Target, the EH domain of mouse epidermal growth factor receptor substrate 15-like 1: DKMRFDEIFLKTDLDLDGYVSGQEVKEIFMHSGLTQNLLAHIWALADTRQTGKLSKEQFALAMYFIQQKVSKGIDPPQVLSPDMVPPSERG

Starting design, an 88-residue minibinder: SERELVRIAERYLRRLLRAFRRVRRKSRRRSRRMKRLEYLMAELLEIFYKLAKAAEKGDLDDDEFFDYLFDFFDLFGKVIDIIKKIAQ

Co-folded model of the target and the binder:
Amino acid sequence: DKMRFDEIFLKTDLDLDGYVSGQEVKEIFMHSGLTQNLLAHIWALADTRQTGKLSKEQFALAMYFIQQKVSKGIDPPQVLSPDMVPPSERG
Amino acid sequence: SERELVRIAERYLRRLLRAFRRVRRKSRRRSRRMKRLEYLMAELLEIFYKLAKAAEKGDLDDDEFFDYLFDFFDLFGKVIDIIKKIAQ
Repeated sequence: DKMRFDEIFLKTDLDLDGYVSGQEVKEIFMHSGLTQNLLAHIWALADTRQTGKLSKEQFALAMYFIQQKVSKGIDPPQVLSPDMVPPSERG
Repeated sequence: SERELVRIAERYLRRLLRAFRRVRRKSRRRSRRMKRLEYLMAELLEIFYKLAKAAEKGDLDDDEFFDYLFDFFDLFGKVIDIIKKIAQ
């Protein structure tokens, strides 16, 4: 089933502050069927500034990794390459 | 593994503690925000210790561990926001 990441983000952002909290993300991640270790790793990759929440772009990155694992069996990287970091997070 | 996940949480916590010490050191008096920050820091540390103990002794099942881990991330976000407000 195809994921509409931006639409899911809007439904998830309960505070409408442009970020999704760890609790909000947990519920979405749990529906994937992936192991807790992998989901926690994907979270750590996406939370590039270690703020405890994800922006829209960071959430989309996390969902991309989940989709790649679920549909193609492709593991996420151990660290992000520079070109994977959202531009808003590079400064 | 749970040990690996605890190492991730530890990296978050280590960075946070450095930021906390900076704002605490620069504050001349304890404000309401500083008191709230100290309270939430204590809660965050308690969650971390529970995760670390679980990784050593296995006293949480996988679902409980995952729940506590994301509680940690969620509370961490609230603490960081307060630190930013105090630092302004």

The site runs across the target's helical residues G22, Q23, K26 and Q36 through A44, and onto loops carrying S21 and D47 through K53. The binder meets it with helices 1 and 3. Every structure and binding effect described here is computed, and none is measured. Each mutant is compared with the parent sequence, meaning the best design so far, and all mutations are in the binder.

The first mutant combines R11->H and F70->L, and its predicted affinity is far lower. In the parent, R11 only grazes target Q50, while F70 rests against G22, K26 and W43. The mutant has no reliable pose, but losing that broad ring is the likelier cause.

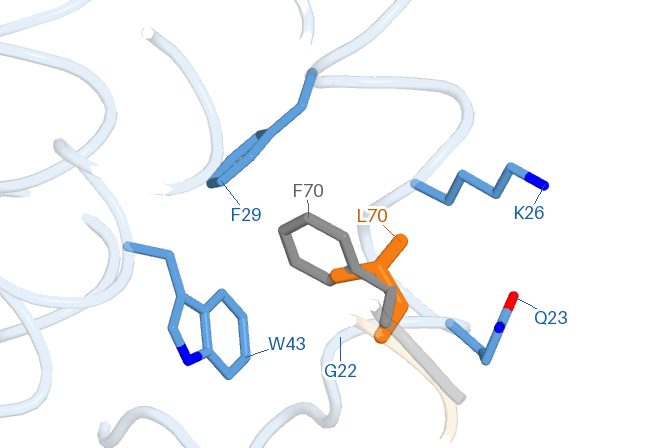
F70->L near target G22, K26 and W43, with the old side chain gray, the new one orange and target residues blue. Only one of the repeated predictions is pictured each time, with dashes for its possible hydrogen bonds; the text follows the consensus of the predictions, so the two can differ.

F70->W with F76->T is predicted to stabilize the complex greatly. The larger ring keeps phenylalanine's partners, reaches target F29 and L39, and hydrogen bonds to Q36. T76 stays against target T51 and adds G52, perhaps because a small side chain fits this loop better. Binder F66 trades K26, M30 and L39 for N37. Either mutation could supply the gain, and both enter the parent sequence.

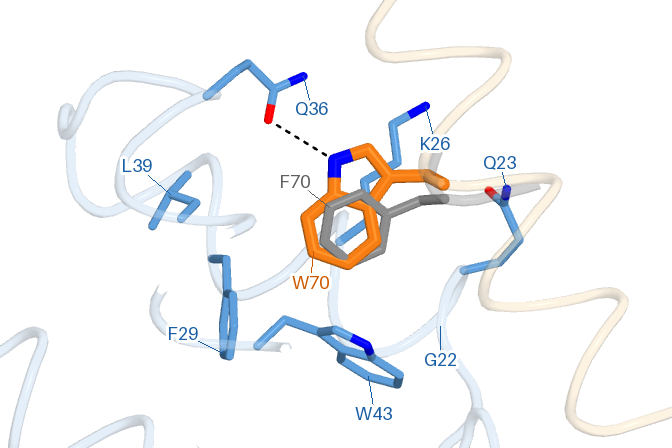
F70->W among target K26, F29, Q36, L39 and W43.

With L5->R and F66->I, predicted affinity drops sharply. L5 had packed against target N37 and A40, and F66 against Q36 and N37. No dependable pose emerges, though a new charge and a missing ring may both suit this uncharged patch poorly.

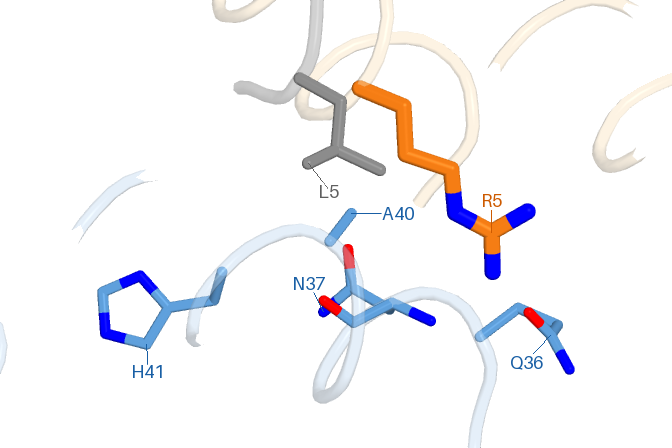
L5->R beside target N37, A40 and H41.

R11->K plus F73->M is predicted to destabilize the complex strongly. The contacts explain little: K11 still brushes target Q50, M73 still meets W43, and binder D74 loses its hydrogen bond to the Q23 backbone. A flexible methionine may support the target's tryptophan less well than a rigid ring.

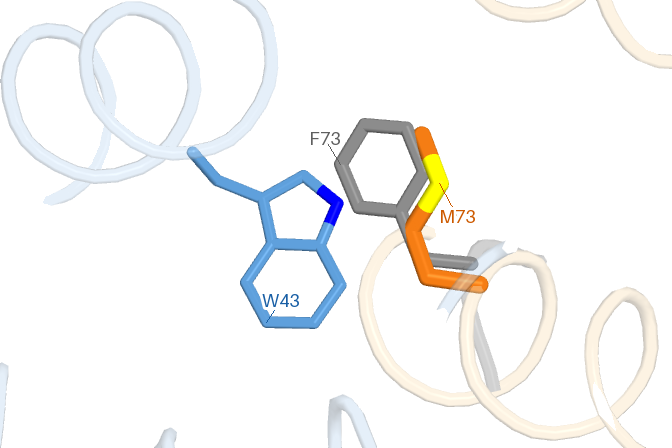
F73->M against target W43.

Pairing S1->I with R11->K gives lower predicted affinity. The backbone hydrogen bond from position 1 to target N37 fades to a light touch, and K11 has no lasting contact. The milder penalty here suggests that F73->M contributed to the previous drop.

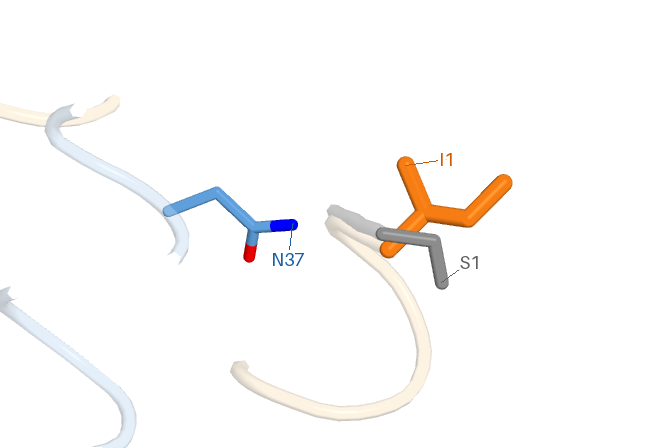
S1->I next to target N37.

For W70->K with I80->L, predicted affinity is much lower, and the binder cannot be placed reliably. I80 had rested on target T51. Lysine at 70 would put a thin, positive chain beside target K26 and the greasy F29, L39 and W43, probably a poor replacement for tryptophan.

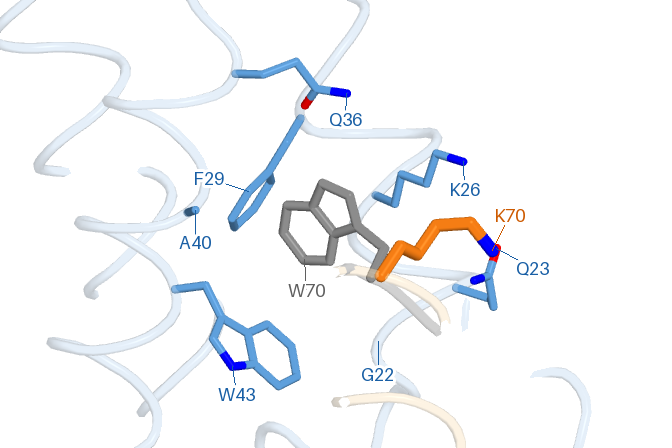
W70->K, overlaid on the parent's pose, near target K26, F29 and W43.

Y12->E and D81->N together are predicted to destabilize the complex severely. The parent's Y12 hydrogen bonds to target W43 and D47 and lies against Q50, while D81 forms a salt bridge with K53. The new pose is uncertain, but glutamate could repel D47, and asparagine has no charge to offer K53.

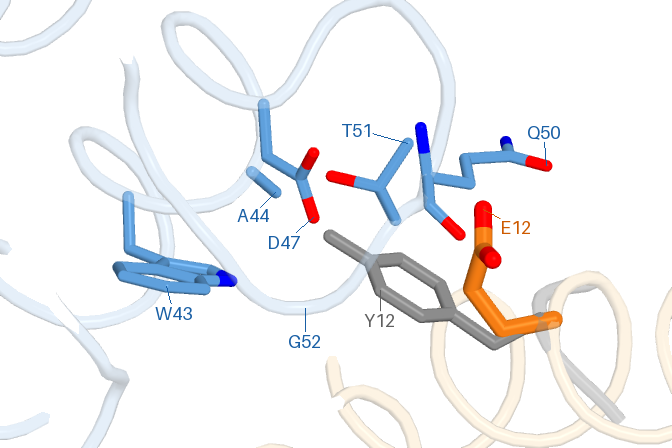
Y12->E, overlaid on the parent's pose, near target W43, D47 and Q50.

R11->S with W70->Q leaves predicted affinity far lower, with no trustworthy pose. Arginine's contact with target Q50 was marginal, so suspicion falls on position 70. Glutamine can hydrogen bond, but it lacks a ring to cover the nonpolar surface around target W43.

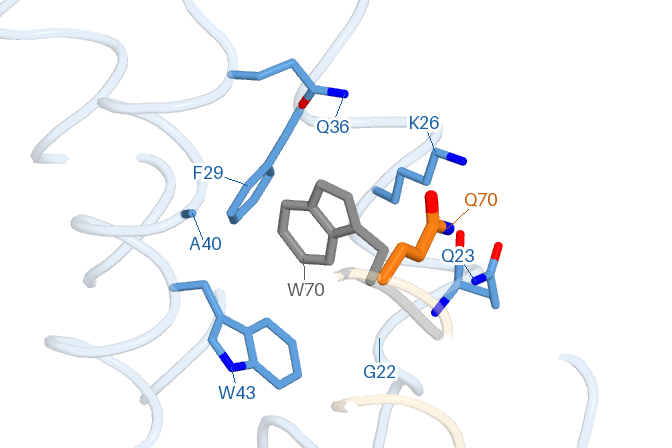
W70->Q, overlaid on the parent's pose, near target K26, F29 and W43.

Combining R15->Y and F73->S brings a large fall in predicted affinity. R15 had hydrogen bonded to target Q50, and F73 had leaned on W43. Serine seems too small for that job, though without a settled pose the two effects cannot be separated.

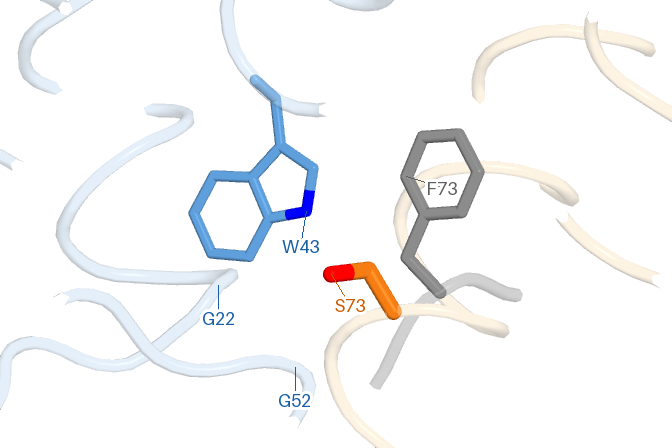
F73->S near target G22, W43 and G52.

The D74->V, T76->S mutant is predicted to destabilize the complex substantially. Valine packs against target G22 and Q23 but cannot replace aspartate's hydrogen bonds to S21 and the Q23 backbone. Serine, lacking threonine's methyl group, loses G52 and scarcely reaches T51. Binder W70 also lets go of Q36 and L39.

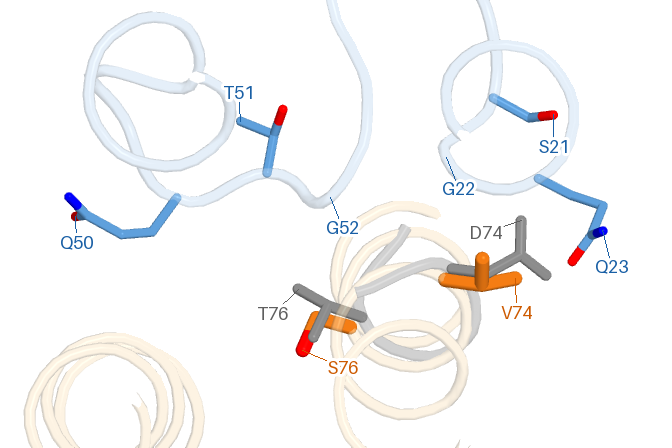
D74->V and T76->S with target S21, G22, Q23, T51 and G52.

W70->F with F73->Y leaves predicted affinity about the same, so the parent sequence stays. F70 gives up target F29, L39 and Q36, but binder F66 returns to K26 and M30, and D63 hydrogen bonds to Q36. Y73 remains on W43. Tryptophan is apparently not the only workable ring at 70, which hints that T76 shared in the earlier gain.

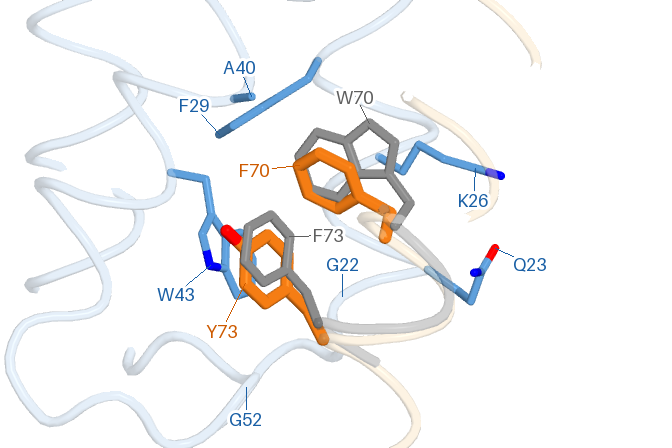
W70->F and F73->Y with target G22, K26, F29 and W43.

When I8->D accompanies R15->D, predicted affinity is much lower. D8 hardly reaches target A44, which isoleucine had covered, and D15 loses arginine's hydrogen bond and packing with Q50. Aspartate looks too short at both positions, and its charge is a poor match for an alanine methyl.

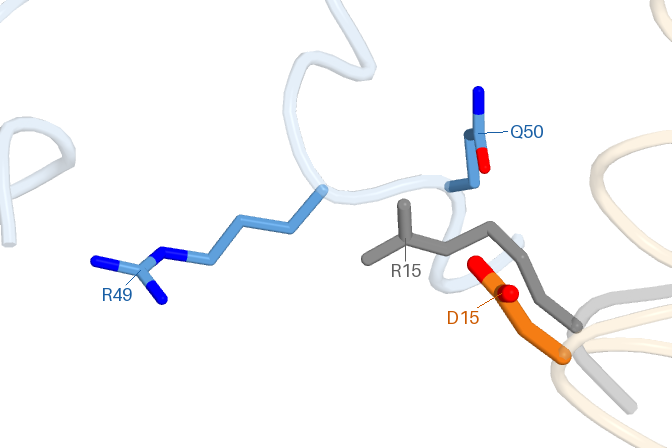
R15->D near target R49 and Q50.

L5->M plus F66->V is predicted to destabilize the complex heavily. M5 keeps leucine's contacts with target N37 and A40, whereas V66 holds Q36 but loses N37. That points tentatively to the smaller side chain at 66.

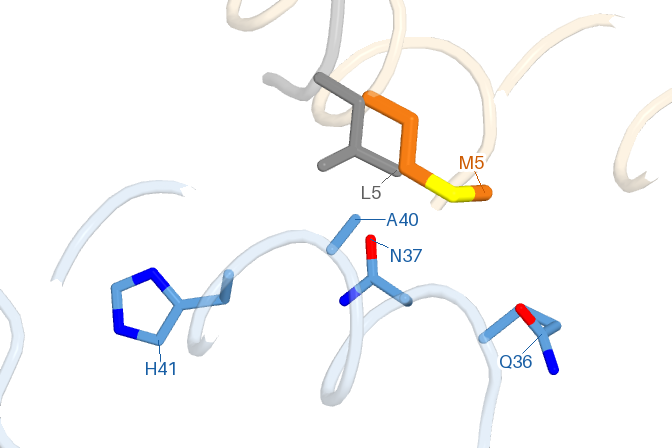
L5->M beside target N37, A40 and H41.

Two added hydroxyls, F66->Y and F73->Y, yield lower predicted affinity. Y73 still meets target W43, and Y66 gains a hydrogen bond to N37. However, binder S1 and L5 both lose N37, and D74 loses the Q23 backbone. The new bond may come at the expense of neighboring contacts.

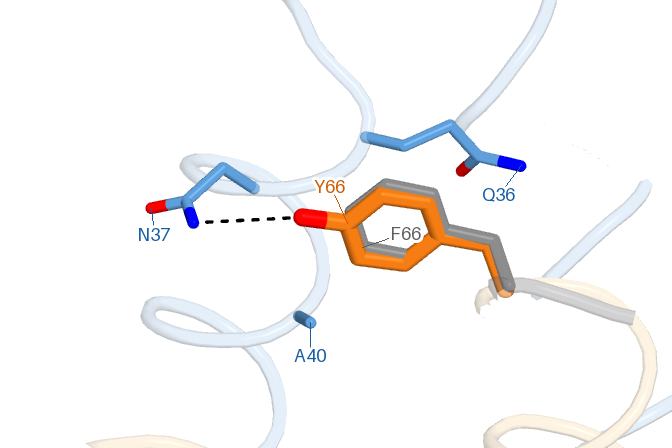
F66->Y by target Q36, N37 and A40.

With Y12->I and D81->E, predicted affinity falls steeply and no convincing pose remains. Glutamate keeps the charge that paired with target K53, so the likelier problem is isoleucine, which has neither tyrosine's ring nor its hydroxyl for W43 and D47.

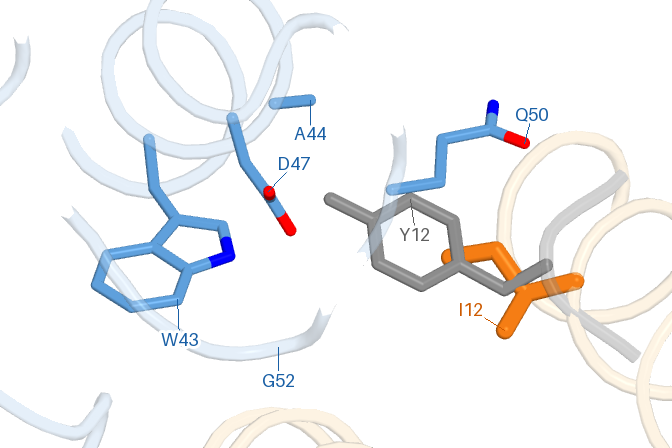
Y12->I near target W43, D47 and Q50.

R15->M with F66->T is predicted to destabilize the complex markedly. M15 lies against target Q50 without the hydrogen bond, T66 keeps Q36 but not N37, and binder D74 loses its bond to S21. Every nonaromatic residue tried at 66 has fared badly, though always alongside another mutation.

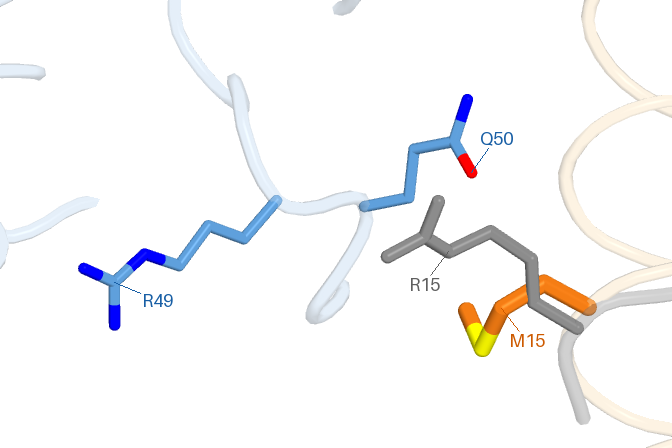
R15->M near target R49 and Q50.

For L5->F with I80->V, predicted affinity is higher. F5 keeps target N37 and A40 and extends to H41, while the smaller V80 still touches T51. Binder F66 gains A40 and D74 gains G22, although S1 loses its bond to N37. The ring's extra reach is a plausible cause, but it is not tested alone. Both mutations join the parent sequence.

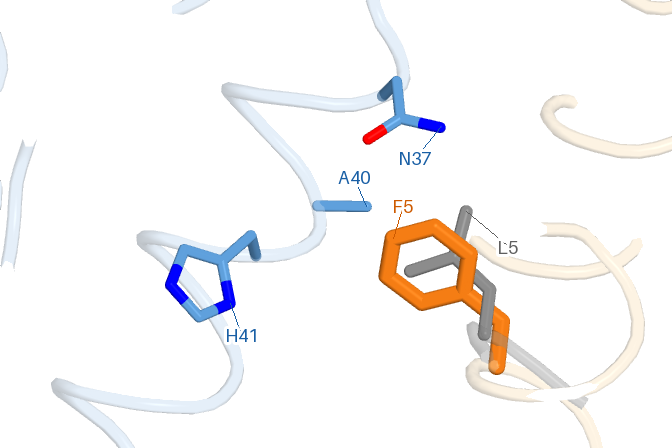
L5->F against target N37, A40 and H41.

L60->M plus D74->E makes no appreciable difference to predicted affinity, and neither is kept. Position 60 sits in a loop without lasting target contact. E74 preserves the hydrogen bonds to target S21 and the G22 and Q23 backbone, suggesting that the carboxylate matters more than side-chain length.

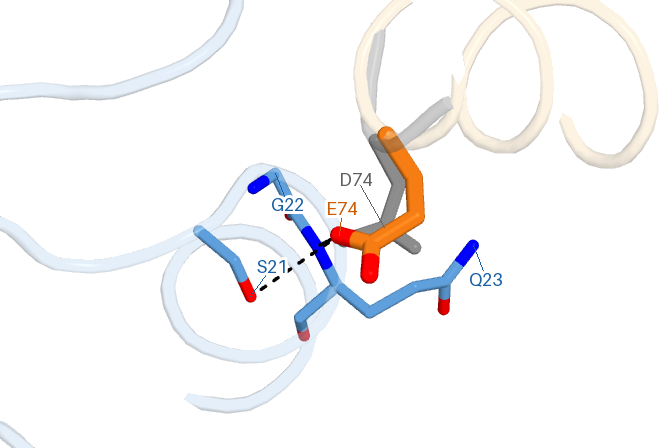
D74->E with target S21, G22 and Q23.

D62->E and K84->E leave predicted affinity essentially unchanged, and the parent sequence is retained. Neither original residue holds the target steadily. E62 stays clear, and E84 only skims target K53, apparently too loosely for the opposite charges to help.

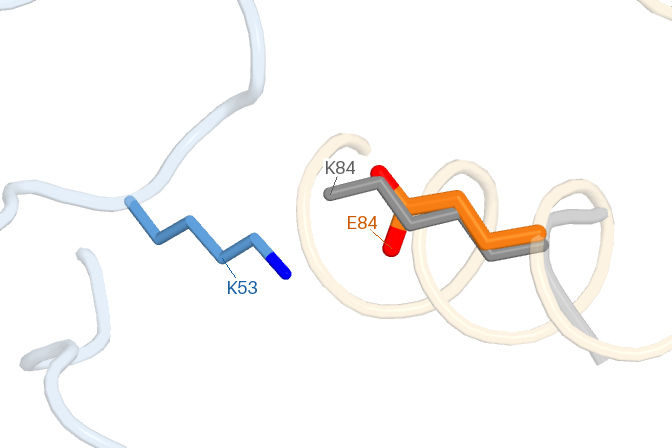
K84->E near target K53.

The best design carries L5->F, F70->W, F76->T and I80->V. Its modelled interface is confident, and its predicted affinity is far higher than that of the starting design.

Final sequence: SEREFVRIAERYLRRLLRAFRRVRRKSRRRSRRMKRLEYLMAELLEIFYKLAKAAEKGDLDDDEFFDYLWDFFDLTGKVVDIIKKIAQ

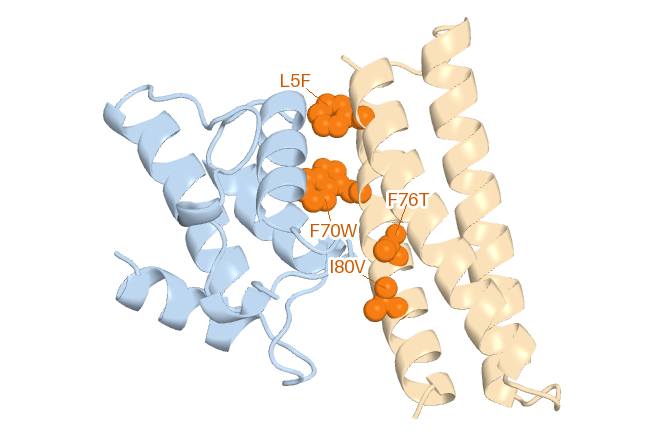
The final complex, with the target pale blue, the binder pale orange and side chains that differ from the start as orange spheres.

The predictions favor an aromatic center ringed by specific polar contacts, although paired mutations make each assignment an inference. Binder position 70 wants tryptophan or phenylalanine against target K26 and W43, and 73 wants a ring on W43. Phenylalanine suits 66 and 5, along the target helix from Q36 to H41, with nonpolar I8 covering A44. Y12 supplies both packing and hydrogen bonds around W43 and D47.

At the rim, the models favor an acid at binder position 74 for target S21 and the adjoining backbone, arginine at 15 beside Q50, and compact T76 and V80 against T51. The final design also retains salt bridges from D67 to target K26 and from D81 to K53, and a hydrogen bond from D71 to Q23. The predictions argue against removing the rings at 12, 66, 70 or 73, putting charges at 5 or 8, or stripping the carboxylate from 74.